# Reading an Antibody Interface on a Monooxygenase

## The surface being covered

The antibody covers a patch made mostly of helix, flanked by loops and touched by a strand. The patch mixes basic side chains, exposed aromatic rings, small residues and one helical acid. It belongs to an antibiotic biosynthesis monooxygenase from Burkholderiales. Every structure and every binding outcome here is inferred by computation; nothing has been measured.

Target: MIIEVTTLHIHPGQNQAFEAAITQAAQSFIAPFPGCLGYSIRRCIEERSQYVIEIRWKTLEDHMEGFRKSKVFTAWRAAISEHFAQAPGTFHYECLEQYSA

Starting antibody, VH and VL: VH: QVQLLESGGKLVKPGGSLRLSCAASGFTKDLLGDIWIRQAPGKGLEWISYIFGSGRRKIYADSLMGRFTISRDNAKNSLYLQMNSLRTEDTAVYYCARFSVALGERAWDVDLELHWGQGTLVTVSS VL: DIVMTQSPLSLPVTPGEPASISCRSSQSFDDDWHGNDLEWYLQKPGQSPQLLIYLVSNRESGVPDRFSGSGSGTDFTLKISRVEAEDAGVYYCMQEVNHRYTFGGGTKVEIK

Backbone model:
Amino acid sequence: MIIEVTTLHIHPGQNQAFEAAITQAAQSFIAPFPGCLGYSIRRCIEERSQYVIEIRWKTLEDHMEGFRKSKVFTAWRAAISEHFAQAPGTFHYECLEQYSA
Amino acid sequence: QVQLLESGGKLVKPGGSLRLSCAASGFTKDLLGDIWIRQAPGKGLEWISYIFGSGRRKIYADSLMGRFTISRDNAKNSLYLQMNSLRTEDTAVYYCARFSVALGERAWDVDLELHWGQGTLVTVSS
Amino acid sequence: DIVMTQSPLSLPVTPGEPASISCRSSQSFDDDWHGNDLEWYLQKPGQSPQLLIYLVSNRESGVPDRFSGSGSGTDFTLKISRVEAEDAGVYYCMQEVNHRYTFGGGTKVEIK
Repeated sequence: MIIEVTTLHIHPGQNQAFEAAITQAAQSFIAPFPGCLGYSIRRCIEERSQYVIEIRWKTLEDHMEGFRKSKVFTAWRAAISEHFAQAPGTFHYECLEQYSA
Repeated sequence: QVQLLESGGKLVKPGGSLRLSCAASGFTKDLLGDIWIRQAPGKGLEWISYIFGSGRRKIYADSLMGRFTISRDNAKNSLYLQMNSLRTEDTAVYYCARFSVALGERAWDVDLELHWGQGTLVTVSS
Repeated sequence: DIVMTQSPLSLPVTPGEPASISCRSSQSFDDDWHGNDLEWYLQKPGQSPQLLIYLVSNRESGVPDRFSGSGSGTDFTLKISRVEAEDAGVYYCMQEVNHRYTFGGGTKVEIK
């Protein structure tokens, strides 16, 4: 299992529109994609224009060779990229430890 | 069942203005943007402009030097190109295009295709 | 500002023979977000362009398997393994980066 962490920076004043767009787009394009185990969308408390989407993939290849090389990624990007103030930053992580209280 | 119909192409004198329209029908969702592309007689394809689905953000080819304005009216499901300070080199067939999104047999089986209209001829000549 | 250079400009082909069309981009965009959105189109006389290949190498639905795309970085190729009469027309490569679209100059395929 690999965690994709994508940081998004949006234009000031577009929060409500972006939140509606990304929520709908993730349900349509991310949730059903092969290899997706789940996702979360987070709004930064300190910086109102900053968001993170975390996507759990079965493998790195499901993201990089599957999703990123599909028409679904094109649709995903087109649905939300209007709001981007800058290019998104994406990194992938292996889970070393997970604790739940 | 998706359809794009361009209209408004005609003969215009150099320095003149013209507004092209593109009527869209049969598209199920306005998540994706639209583009204008042109083709001068006997020449290749040239991208003009892109507009996002909201109609707020617009992107233009650098060669147009601010002479063209793209817009859309989501209530009328229509796309427009306002052309000003027309020159003879703007003589072309103008195409509008929009992505269609269709779901296949599986949830991830998204069919994304750029649909082109039939084109409308703009002639800029004395 | 990306420039797409196609070659050859004209390609006469005998039916049943292979054809190869080259497309070169003036810049390479290789980051995690953009991918490579290189497409190939065919425009037959009096028609709007039709998509053949998307994302460098994927055939659009309904496109015969004699069409194949390949390439990476700045160099891309469309191959037709056995040209048929219906393949005549003008072929264009196109690259999309950040919603900017750039077409190649076109390659006219003529059936001898």

Residues are numbered sequentially along each chain. On the target, Lys71, Phe73, Arg77, Ala78, Ser81 and Glu82 lie on helix, while Pro32, Phe33 and Pro34 form a loop. Each variant is compared with the incumbent, meaning the best design so far, which at first is the starting antibody.

## CDR-H3 and CDR-H1

What is the predicted binding consequence of VH D111P? In the incumbent, Asp111 in CDR-H3 forms a salt bridge with the target's Lys71.

Result: Decline, as predicted, so the incumbent stays. Pro111 has no confidently modelled position, so its contacts can't be read. A likely reason is charge: proline cannot replace the salt bridge to Lys71.

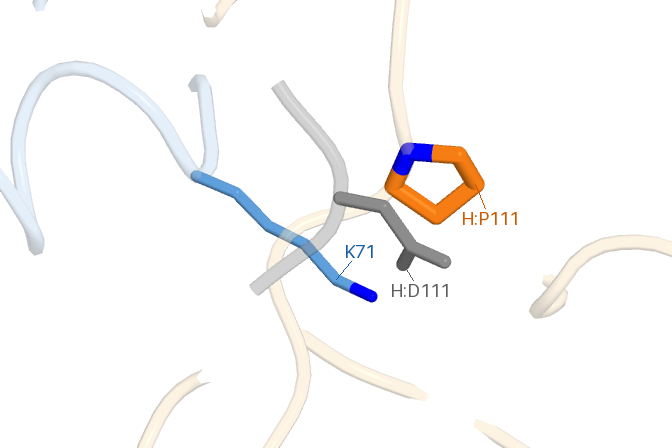
VH D111P beside target Lys71, with the old side chain gray, the new one orange and the target's residues blue. These views use one predicted model apiece and draw its polar contacts as dashes; the discussion ignores those that don't recur across predictions.

Is binding better after VH L32R and L112V together, or not? Leu32, in CDR-H1, packs against target Ala78. Leu112, in CDR-H3, packs on Lys71 and Thr74, and its backbone hydrogen-bonds to Lys71.

Result: Not better; the prediction is worse, and the incumbent stays. Neither new residue is placed confidently. Arginine brings charge to a nonpolar contact and valine is smaller than leucine, so poorer packing is a plausible cause. The pair doesn't show which substitution matters more.

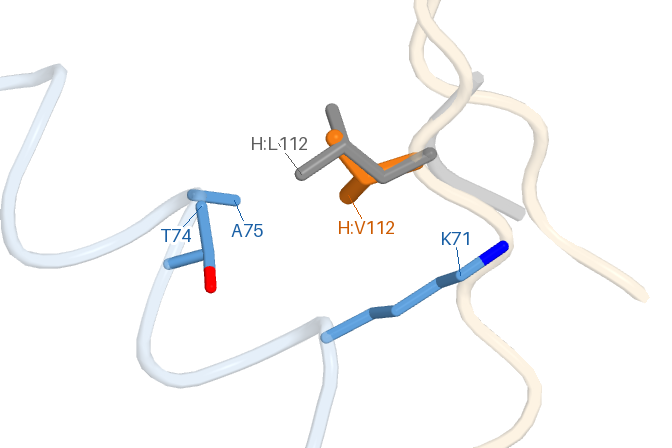
VH L112V with target Lys71, Thr74 and Ala75.

## CDR-L3 and the heavy-chain loops nearby

Is binding to the target worse or better with VL H99F? The incumbent's His99, in CDR-L3, hydrogen-bonds to target Ser81.

Result: Better, by prediction, and H99F is carried into the new incumbent. Phe99 packs on Arg77, Ala78 and Ser81. Elsewhere, VL Asp32 gains a salt bridge with Arg68 while VL Asp37 loses one with Arg77. The nonpolar ring probably suits this packing surface better than histidine does.

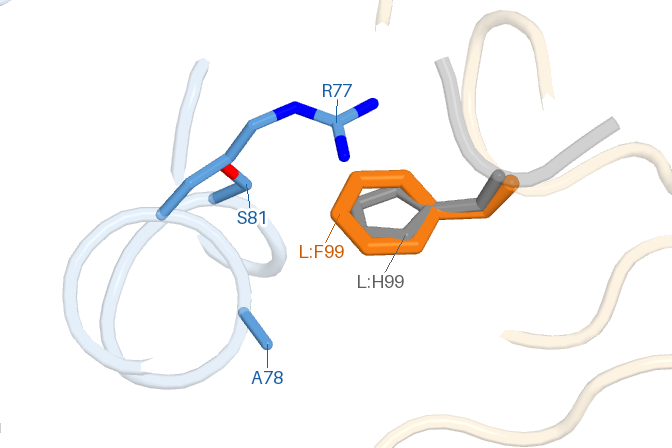
VL H99F with target Arg77, Ala78 and Ser81.

Do VH L31W and R56T make the binder bind the target better? Leu31, in CDR-H1, packs on target Gln24. Arg56, in CDR-H2, only grazes Ala17 and Glu82.

Result: No, predicted binding stays about the same, and the incumbent is kept. Trp31 packs on Gln24 and Ala79, and Thr56 hydrogen-bonds to Glu82. Meanwhile VL Asp32 loses its salt bridge with Arg68 and its packing on Phe73, which may offset those gains.

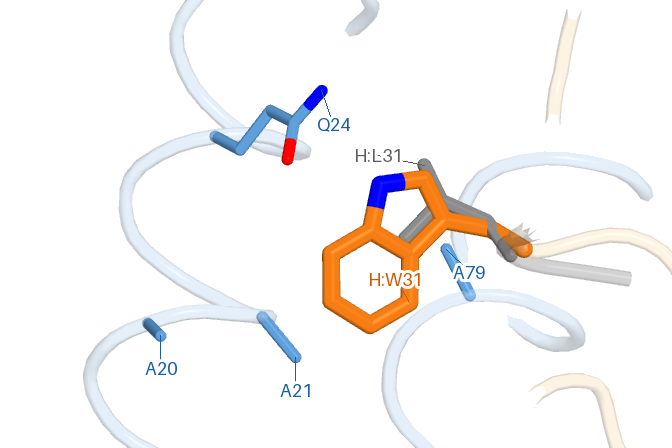
VH L31W with target Ala20, Ala21, Gln24 and Ala79.

How do VH S54G and VL F99Y alter the way the binder recognises the target? Ser54, in CDR-H2, hydrogen-bonds to Glu82. Phe99 packs on Arg77, Ala78 and Ser81.

Result: Recognition worsens in the prediction, and the incumbent stays. Gly54 reaches Glu82 through its backbone. Tyr99 gains hydrogen bonds to Arg77 and Ser81 but no longer packs on Ala78, and VL Asp32 again loses its salt bridge with Arg68. Those losses may outweigh the new polar contacts, though the two substitutions can't be separated.

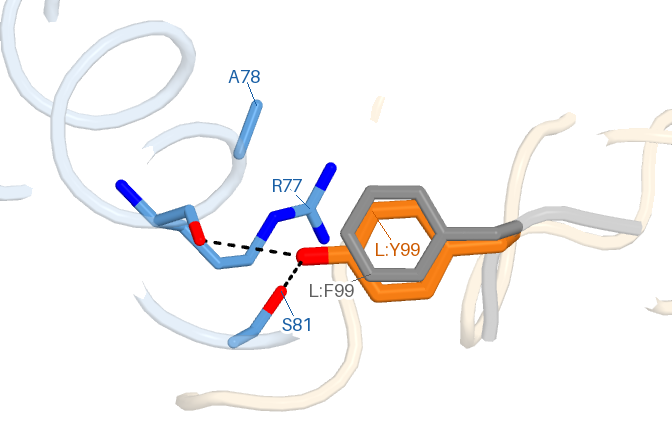
VL F99Y with target Arg77, Ala78 and Ser81.

What is the predicted consequence of VL N98I? Asn98, next to Phe99 in CDR-L3, makes only marginal contact with target Arg77.

Result: Decline, by prediction; the incumbent stays. Ile98 holds no steady contact, and VL Asp32 and Trp33 both lose their packing on Phe73. So little contact is made at position 98 itself that the cause remains unclear.

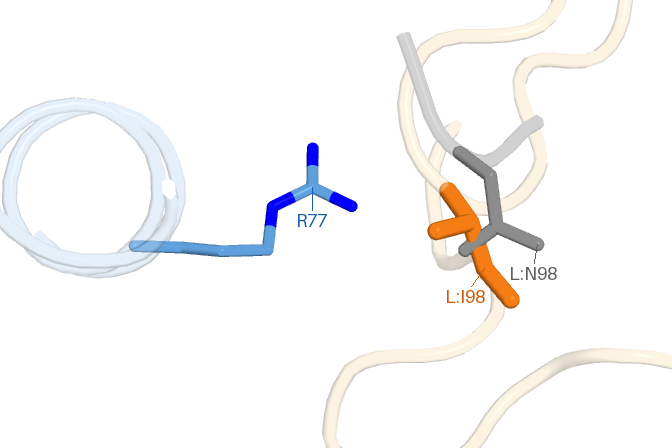
VL N98I near target Arg77.

## CDR-H3 along the loop and helix

Is binding better after VH A107G, or not? Ala107 packs on target Pro32.

Result: Better, yes, according to the prediction, and Gly107 is carried forward. Yet glycine makes no steady contact with the target, so the contacts don't explain the gain.

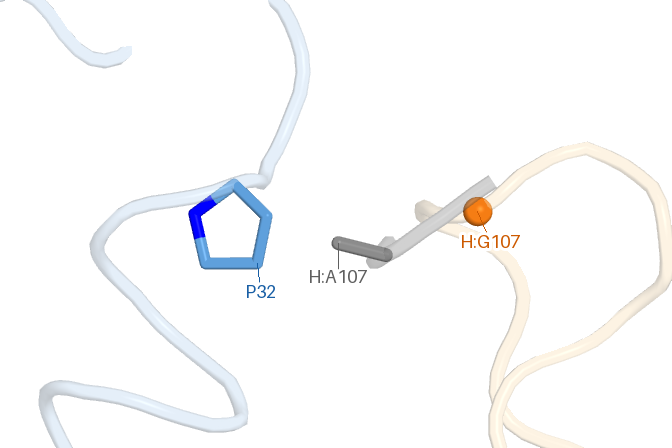
VH A107G near target Pro32.

Is binding worse or better with VH L112Q and VL E96Q? In this incumbent, Leu112 packs on target Thr74 and Ala75, with its backbone hydrogen-bonded to Lys71. VL Glu96, in CDR-L3, forms a salt bridge with Arg77.

Result: Worse, by prediction, and the incumbent stays. Gln112 packs on Lys71 and its side chain hydrogen-bonds to that residue's backbone, but the contacts with Thr74 and Ala75 are gone. Gln96 barely reaches Arg77. Glutamine is uncharged, so losing the salt bridge may contribute; the shared result can't assign the blame.

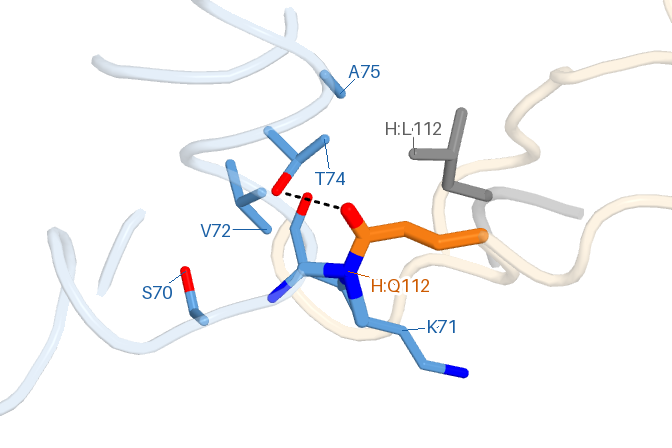
VH L112Q with target Ser70, Lys71, Val72, Thr74 and Ala75.

Does VH L112R, on its own, make the binder bind the target better? The incumbent's Leu112 has the same packing on Thr74 and Ala75 and the same backbone hydrogen bond to Lys71.

Result: No, it is predicted to bind far worse, and the incumbent stays. Arg112 keeps the backbone hydrogen bond and packs on Lys71, but loses Thr74 and Ala75. Placing a positive charge beside a lysine, in place of a nonpolar side chain, is a likely reason.

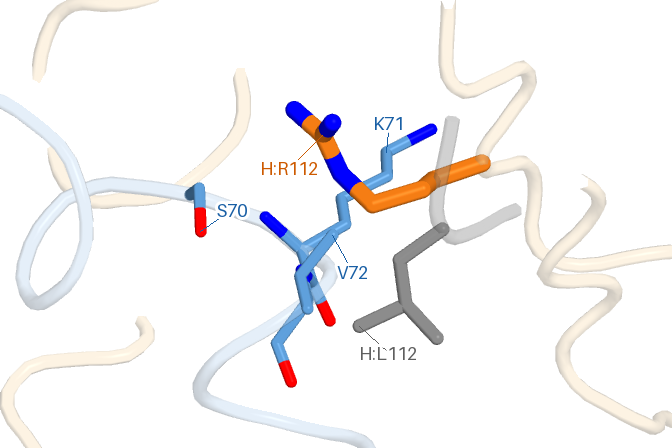
VH L112R with target Ser70, Lys71 and Val72, the old binder laid onto the new pose.

## The light-chain loops

How does VL L55V alter the way the binder recognises the target? Leu55, in CDR-L2, packs on target Ser70.

Result: Recognition is predicted to be about unchanged, so the incumbent is kept. Val55 packs on Lys69 instead. Both side chains are nonpolar and similar in size, which may be why the swap is tolerated.

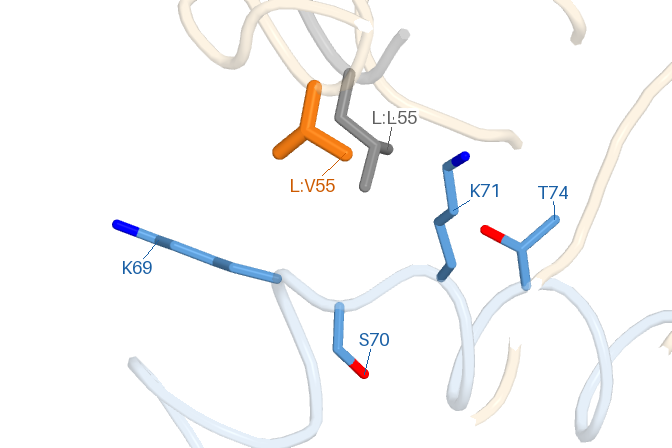
VL L55V with target Lys69, Ser70, Lys71 and Thr74.

What is the predicted consequence of VL W33Y? Trp33, in CDR-L1, packs on target Arg68, Phe73, Arg77, Phe84 and Pro88, and its backbone hydrogen-bonds to Arg77.

Result: Decline, in the prediction, and the incumbent stays. Tyr33 still packs on Phe73 and Pro88 and gains a hydrogen bond to Trp76, but the other contacts disappear. Tyrosine's smaller ring system probably covers less of this broad surface.

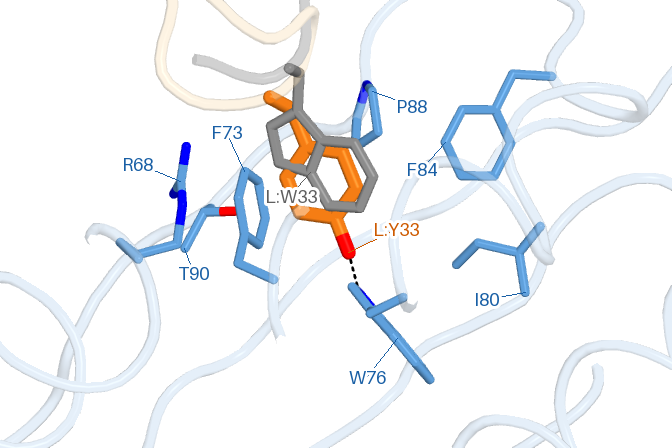
VL W33Y with target Arg68, Phe73, Trp76, Ile80, Phe84, Pro88 and Thr90.

Is binding better after VL E60Y and E96A together, or not? Glu60, in CDR-L2, forms a salt bridge with target Lys71, and Glu96 forms one with Arg77.

Result: Not better; the prediction is far worse, and the incumbent stays. Neither replacement is placed with confidence. Both substitutions remove a negative charge facing a basic residue, which is a plausible cause, but their separate shares are unknown.

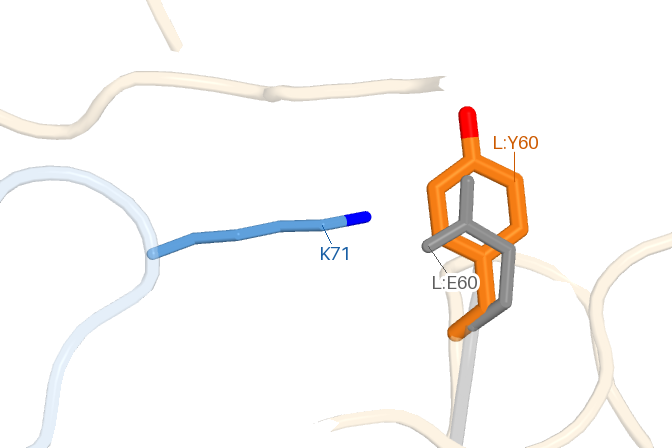
VL E60Y near target Lys71.

Is binding worse or better with VL F99H, which restores the starting residue? Phe99 packs on target Arg77, Ala78 and Ser81.

Result: Worse, by prediction, so Phe99 remains in the incumbent. His99 packs on Ala78 and hydrogen-bonds to Ser81, but gives up Arg77. As before, the less polar ring seems to suit this surface better.

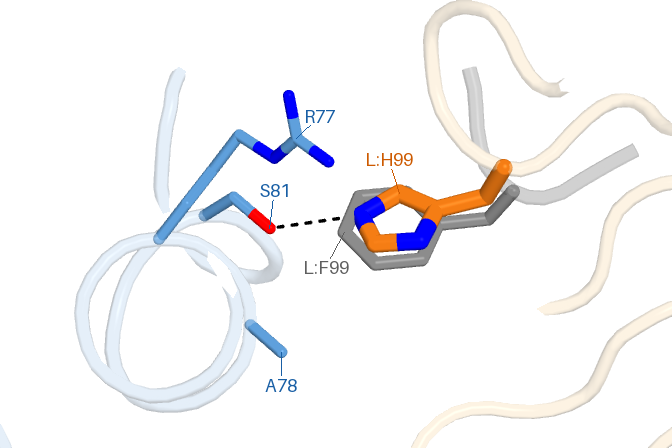
VL F99H with target Arg77, Ala78 and Ser81.

## CDR-H2, CDR-L1 and the tip of CDR-H3

Do VH F52Y and VL D31S make the binder bind the target better? Phe52, in CDR-H2, packs on target Glu82. Asp31, in CDR-L1, has no steady contact.

Result: Yes, predicted binding goes up, and both substitutions are carried forward. Tyr52 packs on Ala78, Ser81 and Glu82 and hydrogen-bonds to Ser81, while Ser31 only brushes Arg68. Tyrosine's mix of ring and hydroxyl may suit this mixed surface, but the gain belongs to the pair.

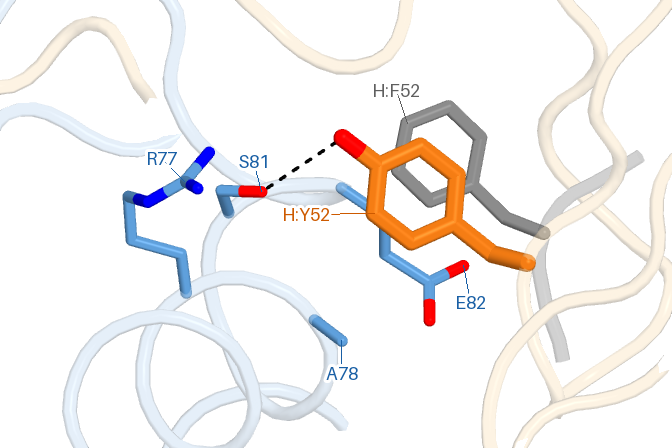
VH F52Y with target Arg77, Ala78, Ser81 and Glu82.

How do VH F99L and VL G35P alter the way the binder recognises the target? VH Phe99, in CDR-H3, has no steady contact. VL Gly35, in CDR-L1, hardly reaches Arg77.

Result: Recognition improves in the prediction, and both substitutions join the incumbent. VH Leu99 still makes no steady contact, whereas Pro35 packs on Arg68 and Phe73. Proline's added nonpolar surface may help, although the pair isn't separated.

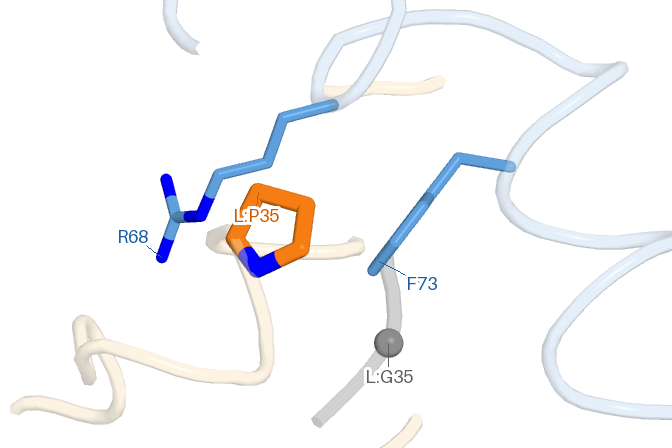
VL G35P with target Arg68 and Phe73, the old binder laid onto the new pose.

What is the predicted consequence of VH D109S? Asp109, in CDR-H3, lies at the margin of contact with target Val72.

Result: None, by prediction; binding is about the same, and Asp109 is kept. Ser109 touches Val72 just as lightly, which fits a position that contributes little.

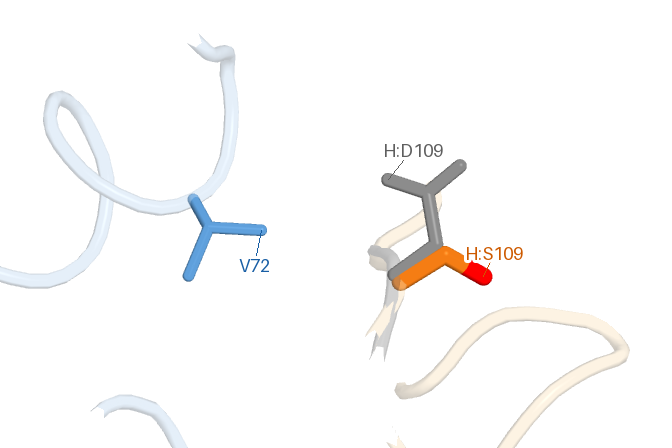
VH D109S near target Val72.

## The final design

The best design carries VH F52Y, F99L and A107G with VL D31S, G35P and H99F. It is predicted to bind far better than the starting antibody.

Final design, VH and VL: VH: QVQLLESGGKLVKPGGSLRLSCAASGFTKDLLGDIWIRQAPGKGLEWISYIYGSGRRKIYADSLMGRFTISRDNAKNSLYLQMNSLRTEDTAVYYCARLSVALGERGWDVDLELHWGQGTLVTVSS VL: DIVMTQSPLSLPVTPGEPASISCRSSQSFDSDWHPNDLEWYLQKPGQSPQLLIYLVSNRESGVPDRFSGSGSGTDFTLKISRVEAEDAGVYYCMQEVNFRYTFGGGTKVEIK

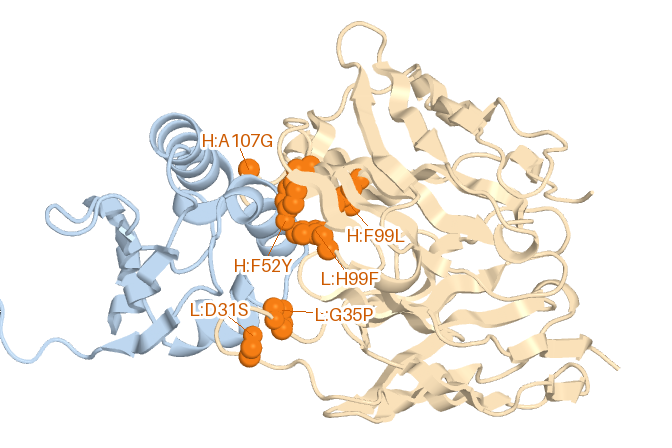
The whole final complex, with the target pale blue, the binder pale orange and the side chains that differ from the start shown as orange spheres.

## What this target wants from a binder

The predictions favor acids opposite the target's basic residues. VH Asp111 and VL Glu60 face Lys71, while VL Glu96 and Asp37 face Arg77. Only Asp111 is tested alone; the evidence for Glu60 and Glu96 comes from paired substitutions, and Asp37 is untested.

They favor nonpolar bulk at VH 112, where valine (tested in a pair), glutamine (also in a pair) and arginine all fare worse than leucine. Arginine there is the clearest thing to avoid. At VL 33 they favor tryptophan's breadth over tyrosine, and at VL 99 phenylalanine over histidine, with tyrosine also worse in a pair. VL 55 accepts leucine or valine.

Near Ser81 and Glu82, tyrosine at VH 52 looks promising, as does proline at VL 35 against Arg68 and Phe73, but each arrives with a partner. VH Trp108 and Val110 cover the Pro32 to Pro34 loop and the Phe29 and Val72 area, and remain untested. Glycine at VH 107 is favored without a visible reason, a reminder that contacts alone don't account for every prediction.